Side-chain replacements in a minibinder against argininosuccinate lyase

The target was bacterial argininosuccinate lyase, possibly a single domain of it, with the sequence: MFHKRLVTALAFAAIVGSIASPGWALNRHVTVVNNTGFTMVKFYGSNTGSENWEEDILGEDVLPSGSSVDINFDDDSGYCKFDFKAVFEDGDELVRQNVNVCEVATFTYN

The starting design was a minibinder of 69 residues: QPLSEEERRLIELANILLYRRAGRYYVLPRGPDGRIRGRAEEITREEFEELRRLKRAALEELRRRRAAQ

Backbone model:
């Protein structure tokens, strides 16, 4: 007898489908490297649909030249494209738009 | 003078990177050499707040020891 609650056995197939889902395959971790010779004092990364920069990711920390930070850009939006702003100790601000964090593993400021 | 084990651990704790993003909390440990090791690890808000207190205390203690010289 096919039981309607045994349709939950078809949930095994759905679970397998979930395991193979492309969503978990997308890696939004990017290593941000500071090679500029200046200390980075603030860093922002928000998806291209956001109206603002959101929080300074470095917070109370800075990123000296020669250092890097791994940032998980996953914000539950499903976006792959993010805008970056880096602020340096000399007041310089570098903006990079439309960075595909699903495709790049490393983003370097020179 | 070589660093004491206690001072080395204070430096390691002072050097962790803590960040929050999109309602999530992360730690990125550094070794005593200041190099970042591996991928950021997601942690709970409670763990983040505790690590932040410990990092701040380690920074204050290191500053206190240097000022006492």

All structures and effects on binding were computed, not measured by experiment.

1. A40H was predicted to be a large loss for binding relative to the starting design, the first incumbent. Ala40, in a binder loop, had rested against target Asp70 and formed a backbone hydrogen bond to it. With histidine, the binder could not be placed reliably on the target, suggesting that so close an approach left little room for a ring. The incumbent was retained.

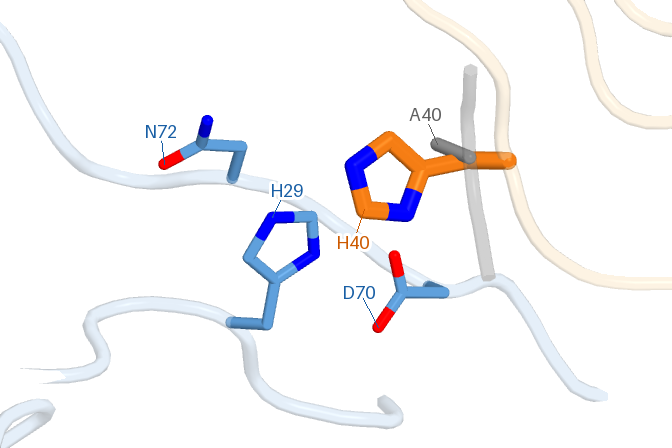
A40H laid onto the incumbent's pose, with the old side chain in gray, the new one in orange, and target His29, Asp70 and Asn72 in blue. Each close-up shows one of several predicted models, with close polar atoms joined by dashes; the text goes by what most predictions agree on, which may be fewer bonds.

2. Once A22G was in the sequence, predicted affinity was far lower, and the variant was discarded. Ala22, in a binder loop, had contacted target Asp75 and hydrogen-bonded through its backbone to target Glu55. The variant had no dependable binding geometry. Glycine lacks the methyl group and frees the backbone, so both the contact and the shape of the loop may have suffered.

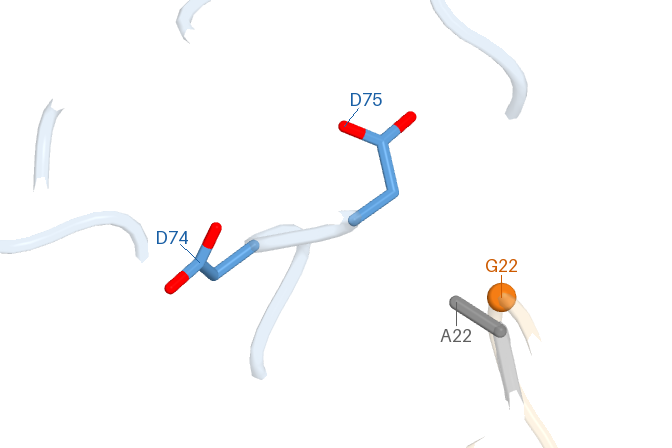
A22G beside target Asp74 and Asp75.

3. The computed effect of A22Y on binding, judged against the incumbent, was a large reduction. Alanine's contacts with target Glu55 and Asp75 gave way to an uncertain pose. Since both removing and enlarging the side chain had been costly, this loop position appeared to suit a small residue less flexible than glycine. Alanine was kept.

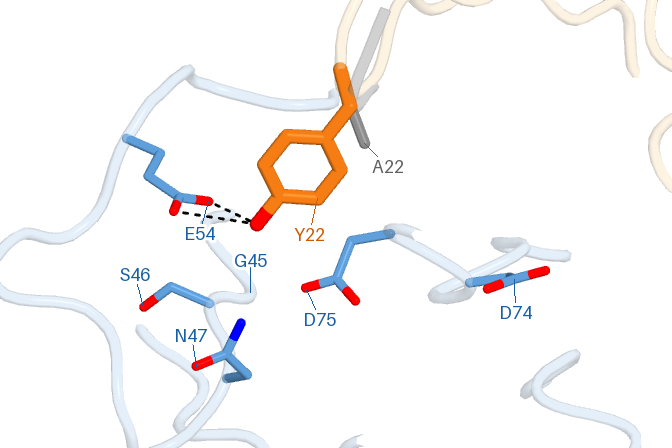
A22Y among target Gly45, Ser46, Asn47, Glu54, Asp74 and Asp75.

4. Relative to the incumbent, R24S greatly weakened the modelled association with the target and was not adopted. Arg24, on the binder's second strand, had formed salt bridges with target Asp74 and Asp76. No reliable complex emerged with serine, which was probably too short to reach this acidic loop and had no charge to complement it.

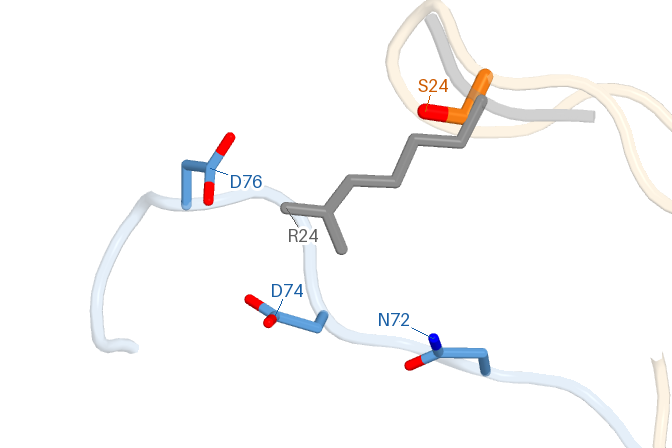
R24S with target Asn72, Asp74 and Asp76.

5. A40K was a large loss for predicted binding, so the incumbent stood. Whereas alanine had sat against target Asp70, the lysine variant had no well-defined position on the target. Lysine can in principle pair with aspartate, but its resemblance in outcome to histidine suggested that small size mattered more in this loop than complementary charge.

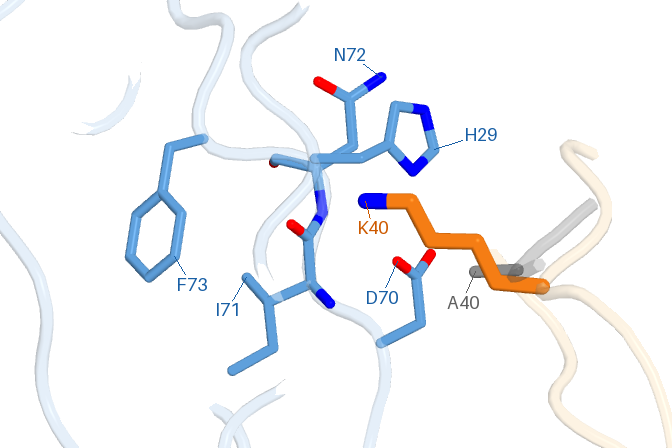
A40K laid onto the incumbent's pose, near target His29, Asp70, Ile71, Asn72 and Phe73.

6. With R24Y in the sequence, affinity was expected to be lower, and arginine was retained. Tyrosine could not reproduce the salt bridges to target Asp74 and Asp76, and the binding mode became uncertain. The penalty was plain but smaller than with serine. The larger side chain may have offered some compensating surface, although no trustworthy contacts were available to confirm this.

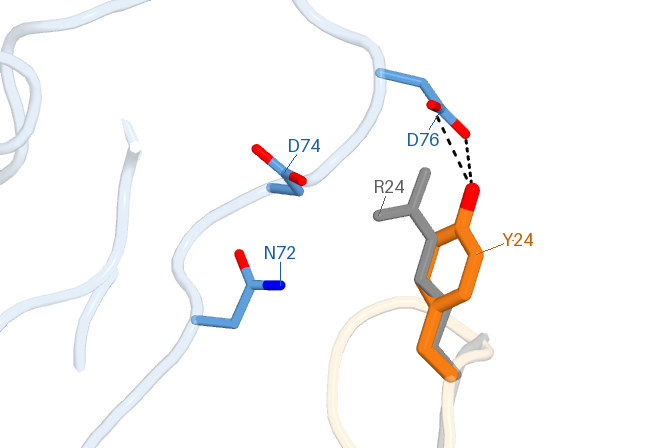
R24Y with target Asn72, Asp74 and Asp76.

7. Judged against the incumbent, the predicted effect of R24E was a large reduction in binding. The replacement put a negative charge where arginine had paired with target Asp74 and Asp76, and no credible pose resulted. Repulsion was a likely contributor, but the neutral replacements implied that losing arginine was damaging in itself. The variant was set aside.

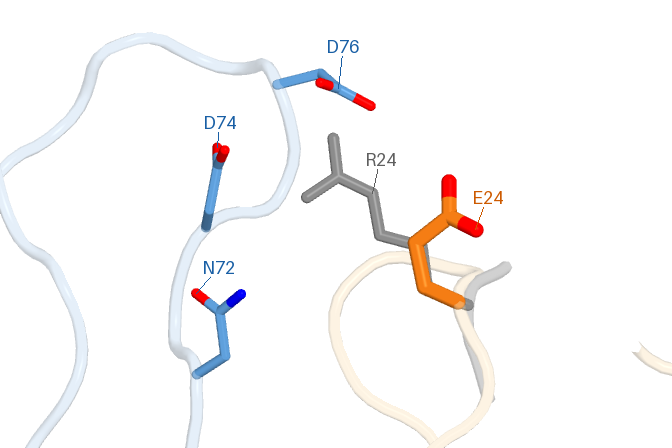
R24E laid onto the incumbent's pose, beside target Asn72, Asp74 and Asp76.

8. Compared with the incumbent, A22R greatly weakened the computed association and was rejected. Alanine had contacted acidic target residues, Glu55 and Asp75, yet a positive side chain left the complex poorly defined. As with glycine and tyrosine, the likeliest reading was that the loop depended on alanine's particular fit, for which charge was no substitute.

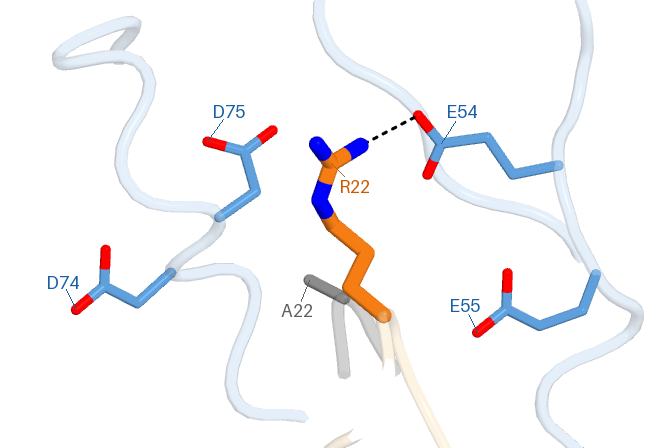
A22R near target Glu54, Glu55, Asp74 and Asp75.

9. Y19W was modelled as a large loss for binding, leaving the incumbent unchanged. Tyr19, on the binder's first strand, had packed against target Ile57 and Ile71 and hydrogen-bonded to the target backbone at Asp70 and Asn72. The tryptophan variant could not be positioned with confidence. Although also aromatic, tryptophan is bulkier and lacks the hydroxyl, so it probably could not meet the nonpolar and polar demands of this site together.

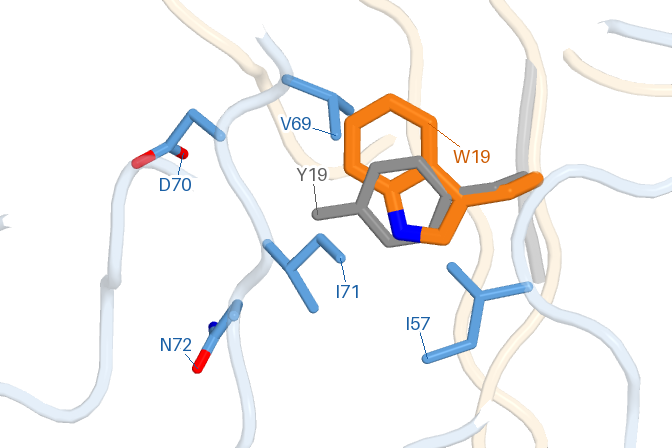
Y19W laid onto the incumbent's pose, with target Ile57, Val69, Asp70, Ile71 and Asn72.

10. Once I36M was in the sequence, predicted affinity was higher. Ile36, in a binder loop, had lain against Ser68 and Val69 of a target strand. Methionine preserved those contacts and extended to target Thr31 and Asp70. Its longer, unbranched side chain presumably followed the strand surface more closely than isoleucine could. This variant became the incumbent.

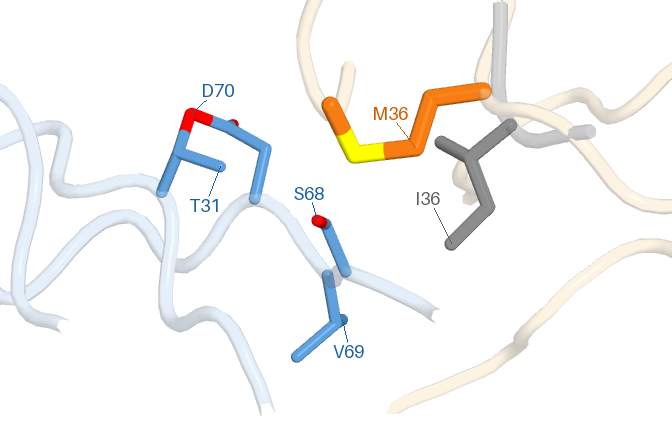
I36M with target Thr31, Ser68, Val69 and Asp70.

11. The modelled effect of L28R on binding, judged against the new incumbent, was a large reduction. Leu28, on the binder's second strand, had packed against target Val69, and in the starting design against Asp70 as well. Arginine yielded no dependable complex. Placing a charged group over the valine probably cost more than the nearby aspartate could repay, and leucine was kept.

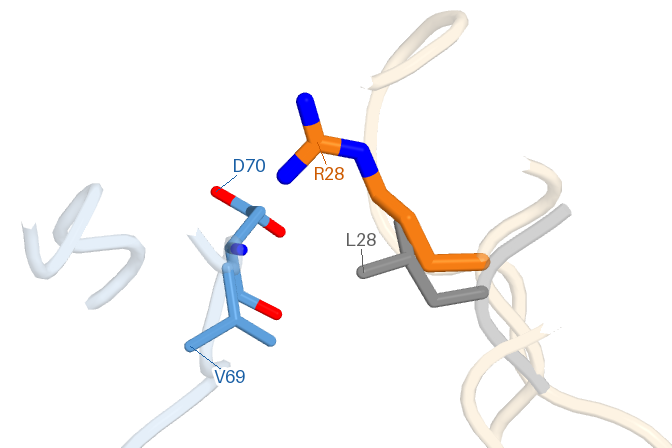
L28R beside target Val69 and Asp70.

12. Relative to the incumbent, L17V strengthened the predicted association with the target. Leu17, on the binder's first strand, had packed against target Asp61 and Val69, whereas the shorter valine only grazed them. The contacts therefore did not explain the gain, although valine's preference for strand conformations may have contributed. The replacement was carried forward, making the incumbent L17V+I36M.

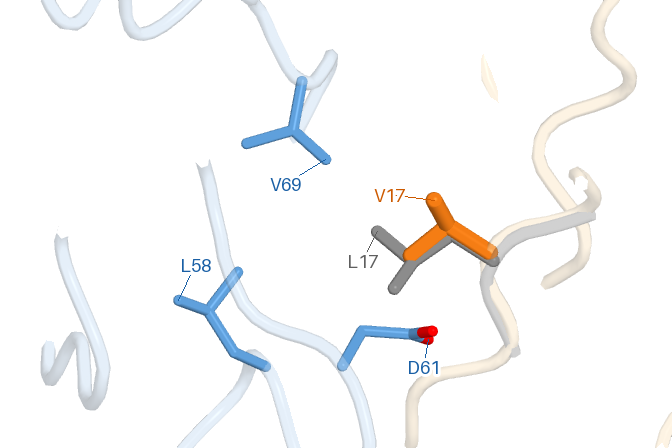
L17V near target Leu58, Asp61 and Val69.

13. L18R was a large loss for computed binding and was not kept. Leu18, on the binder's first strand, had made only marginal contact with target Ile57 and Asp61, while arginine formed a salt bridge with target Glu60. Elsewhere, binder Arg52 also paired with Glu60, binder Arg30 gained a hydrogen bond to the backbone of target Ser68, and binder Ala22 recovered its backbone bond to target Glu55, which the incumbent had lacked. Against these gains, binder Arg21 lost its hydrogen bond to the backbone of target Asn72. That loss, or a structural role for leucine, may have mattered, but the contacts alone did not account for so large a decline.

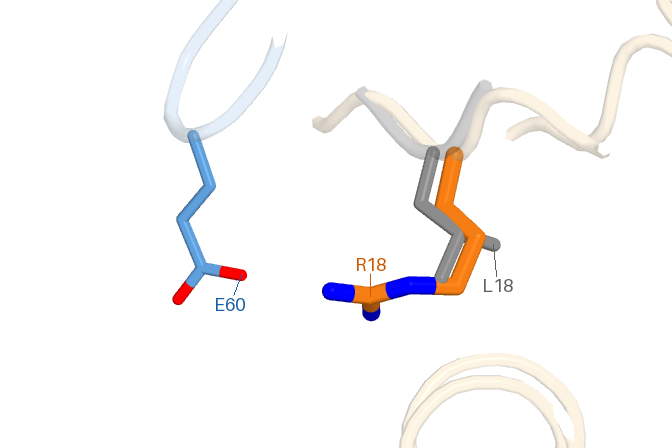
L18R with target Glu60.

14. When L28R was introduced again, now into L17V+I36M, expected affinity was far lower. Binder Leu28 had rested on target Val69 in this incumbent, and arginine once more left the pose unresolved. The same result in both backgrounds supported the inference that this site preferred a nonpolar partner. The incumbent remained in place.

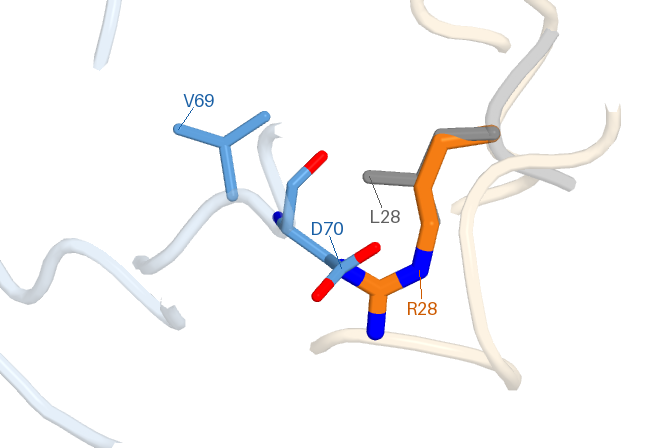
L28R in the L17V+I36M background, beside target Val69 and Asp70.

15. The predicted effect of I16S on binding, judged against the incumbent, was an improvement. At this binder loop position, isoleucine and serine alike scarcely reached target Asp61. The new contact arose elsewhere, as binder Arg30 gained a hydrogen bond to the backbone of target Ser68. The small polar residue may have helped indirectly by letting the binder settle differently, although L18R had shown that this bond did not guarantee a gain. The incumbent became I16S+L17V+I36M.

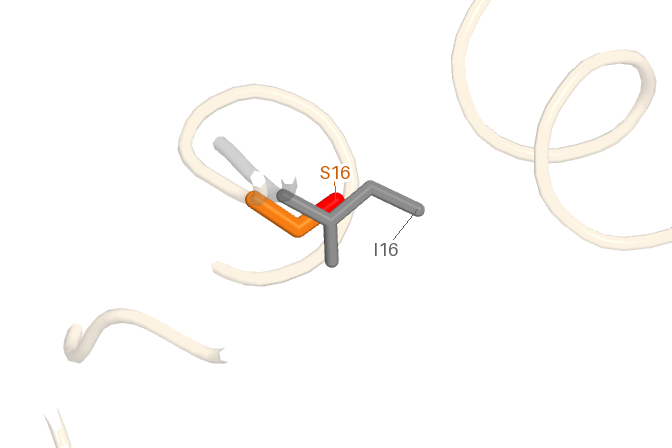
I16S, with no target residue near enough to be drawn.

16. Relative to that incumbent, Y26L greatly weakened the modelled association and was discarded. Tyr26, on the binder's second strand, had lain against target Asn72, and the leucine variant had no reliable placement. A flat aromatic ring can cover an asparagine amide in a way that a branched aliphatic group cannot, which may have been the relevant difference.

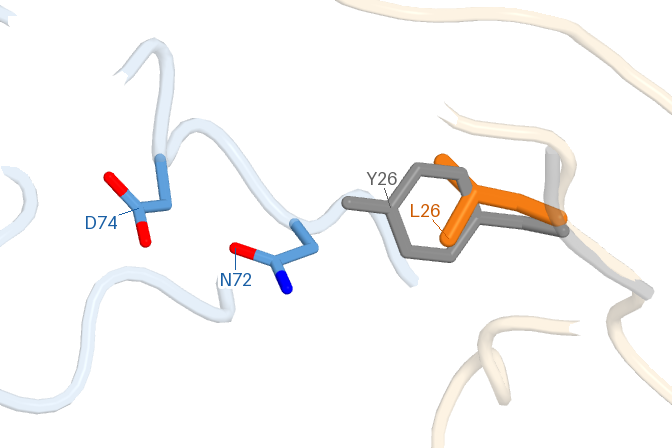
Y26L laid onto the incumbent's pose, near target Asn72 and Asp74.

17. Y19L was predicted to be a large loss for binding, and tyrosine was retained. Binder Tyr19 had engaged target Ile57 and Ile71 and the backbone of Asp70 and Asn72, whereas leucine made no persistent contact with the target. Binder Arg21 also lost its hydrogen bond to the backbone of target Asn72, and binder Leu28 its contact with target Asp70. Together with Y19W, this suggested that hydrophobicity was insufficient, and that tyrosine's shape and hydrogen bonding helped to seat the surrounding interface.

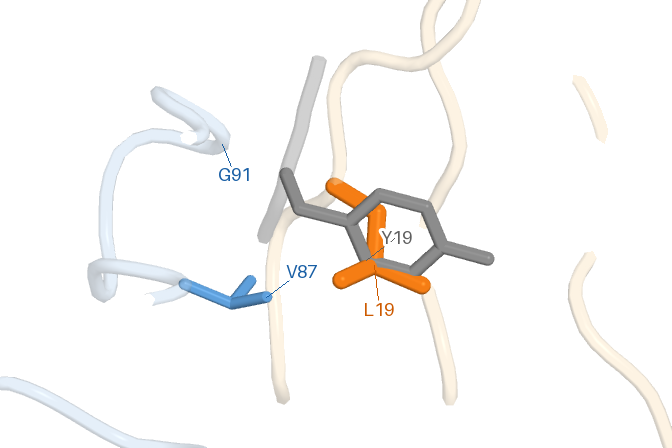
Y19L with the earlier binder laid onto the new pose, showing target Val87 and Gly91.

The best design overall was I16S+L17V+I36M, which had a confidently modelled interface and was predicted to bind far better than the starting design. Its sequence was: QPLSEEERRLIELANSVLYRRAGRYYVLPRGPDGRMRGRAEEITREEFEELRRLKRAALEELRRRRAAQ

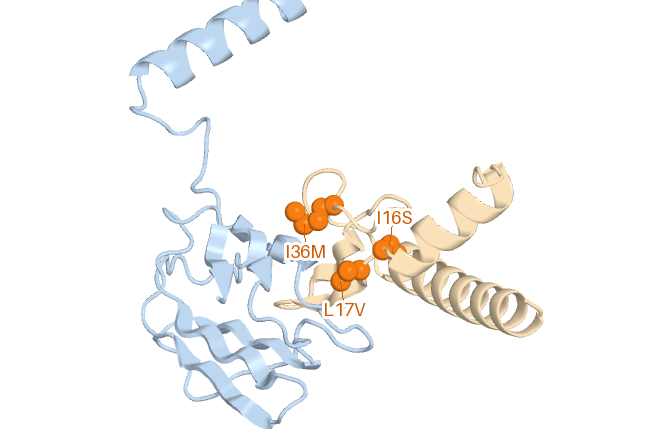
The whole final complex, with the target in pale blue, the binder in pale orange, and the side chains of I16S+L17V+I36M as orange spheres.

The predictions favored a binder that covered the target strand from Ser68 to Asn72 and met the acidic loops nearby with positive charge. At the centre, they favored tyrosine at binder position 19, packing against target Ile57 and Ile71 while bonding to the target backbone. Around it they favored an aromatic ring at position 26 against target Asn72, a nonpolar leucine at 28 against target Val69, and arginine at 24 opposite target Asp74 and Asp76. Binder Arg21 also carried the final interface, contacting target Ile57 and Phe73 and bonding to the backbone of Gly45, Asn72 and Phe73. Binder Arg30 bonded to the backbone of target Ser68, binder Arg39 lay against target His29 and Asp70, and binder Lys55 and Arg56 paired with target Asp61 and Glu60, respectively. These residues, like Arg21, were never replaced, so their necessity was untested.

Predicted binding benefited from a long, flexible methionine at binder position 36 and, for reasons less evident from the contacts, from valine at 17 and serine at 16. Alanine was preferred at binder positions 22 and 40, where the larger residues tried were strongly disfavored, as was glycine at 22. The predictions also argued against exchanging binder Tyr19 or Tyr26, removing the charge at 24, or adding positive side chains at 18, 22, 28 or 40 merely because an acidic target residue lay close by.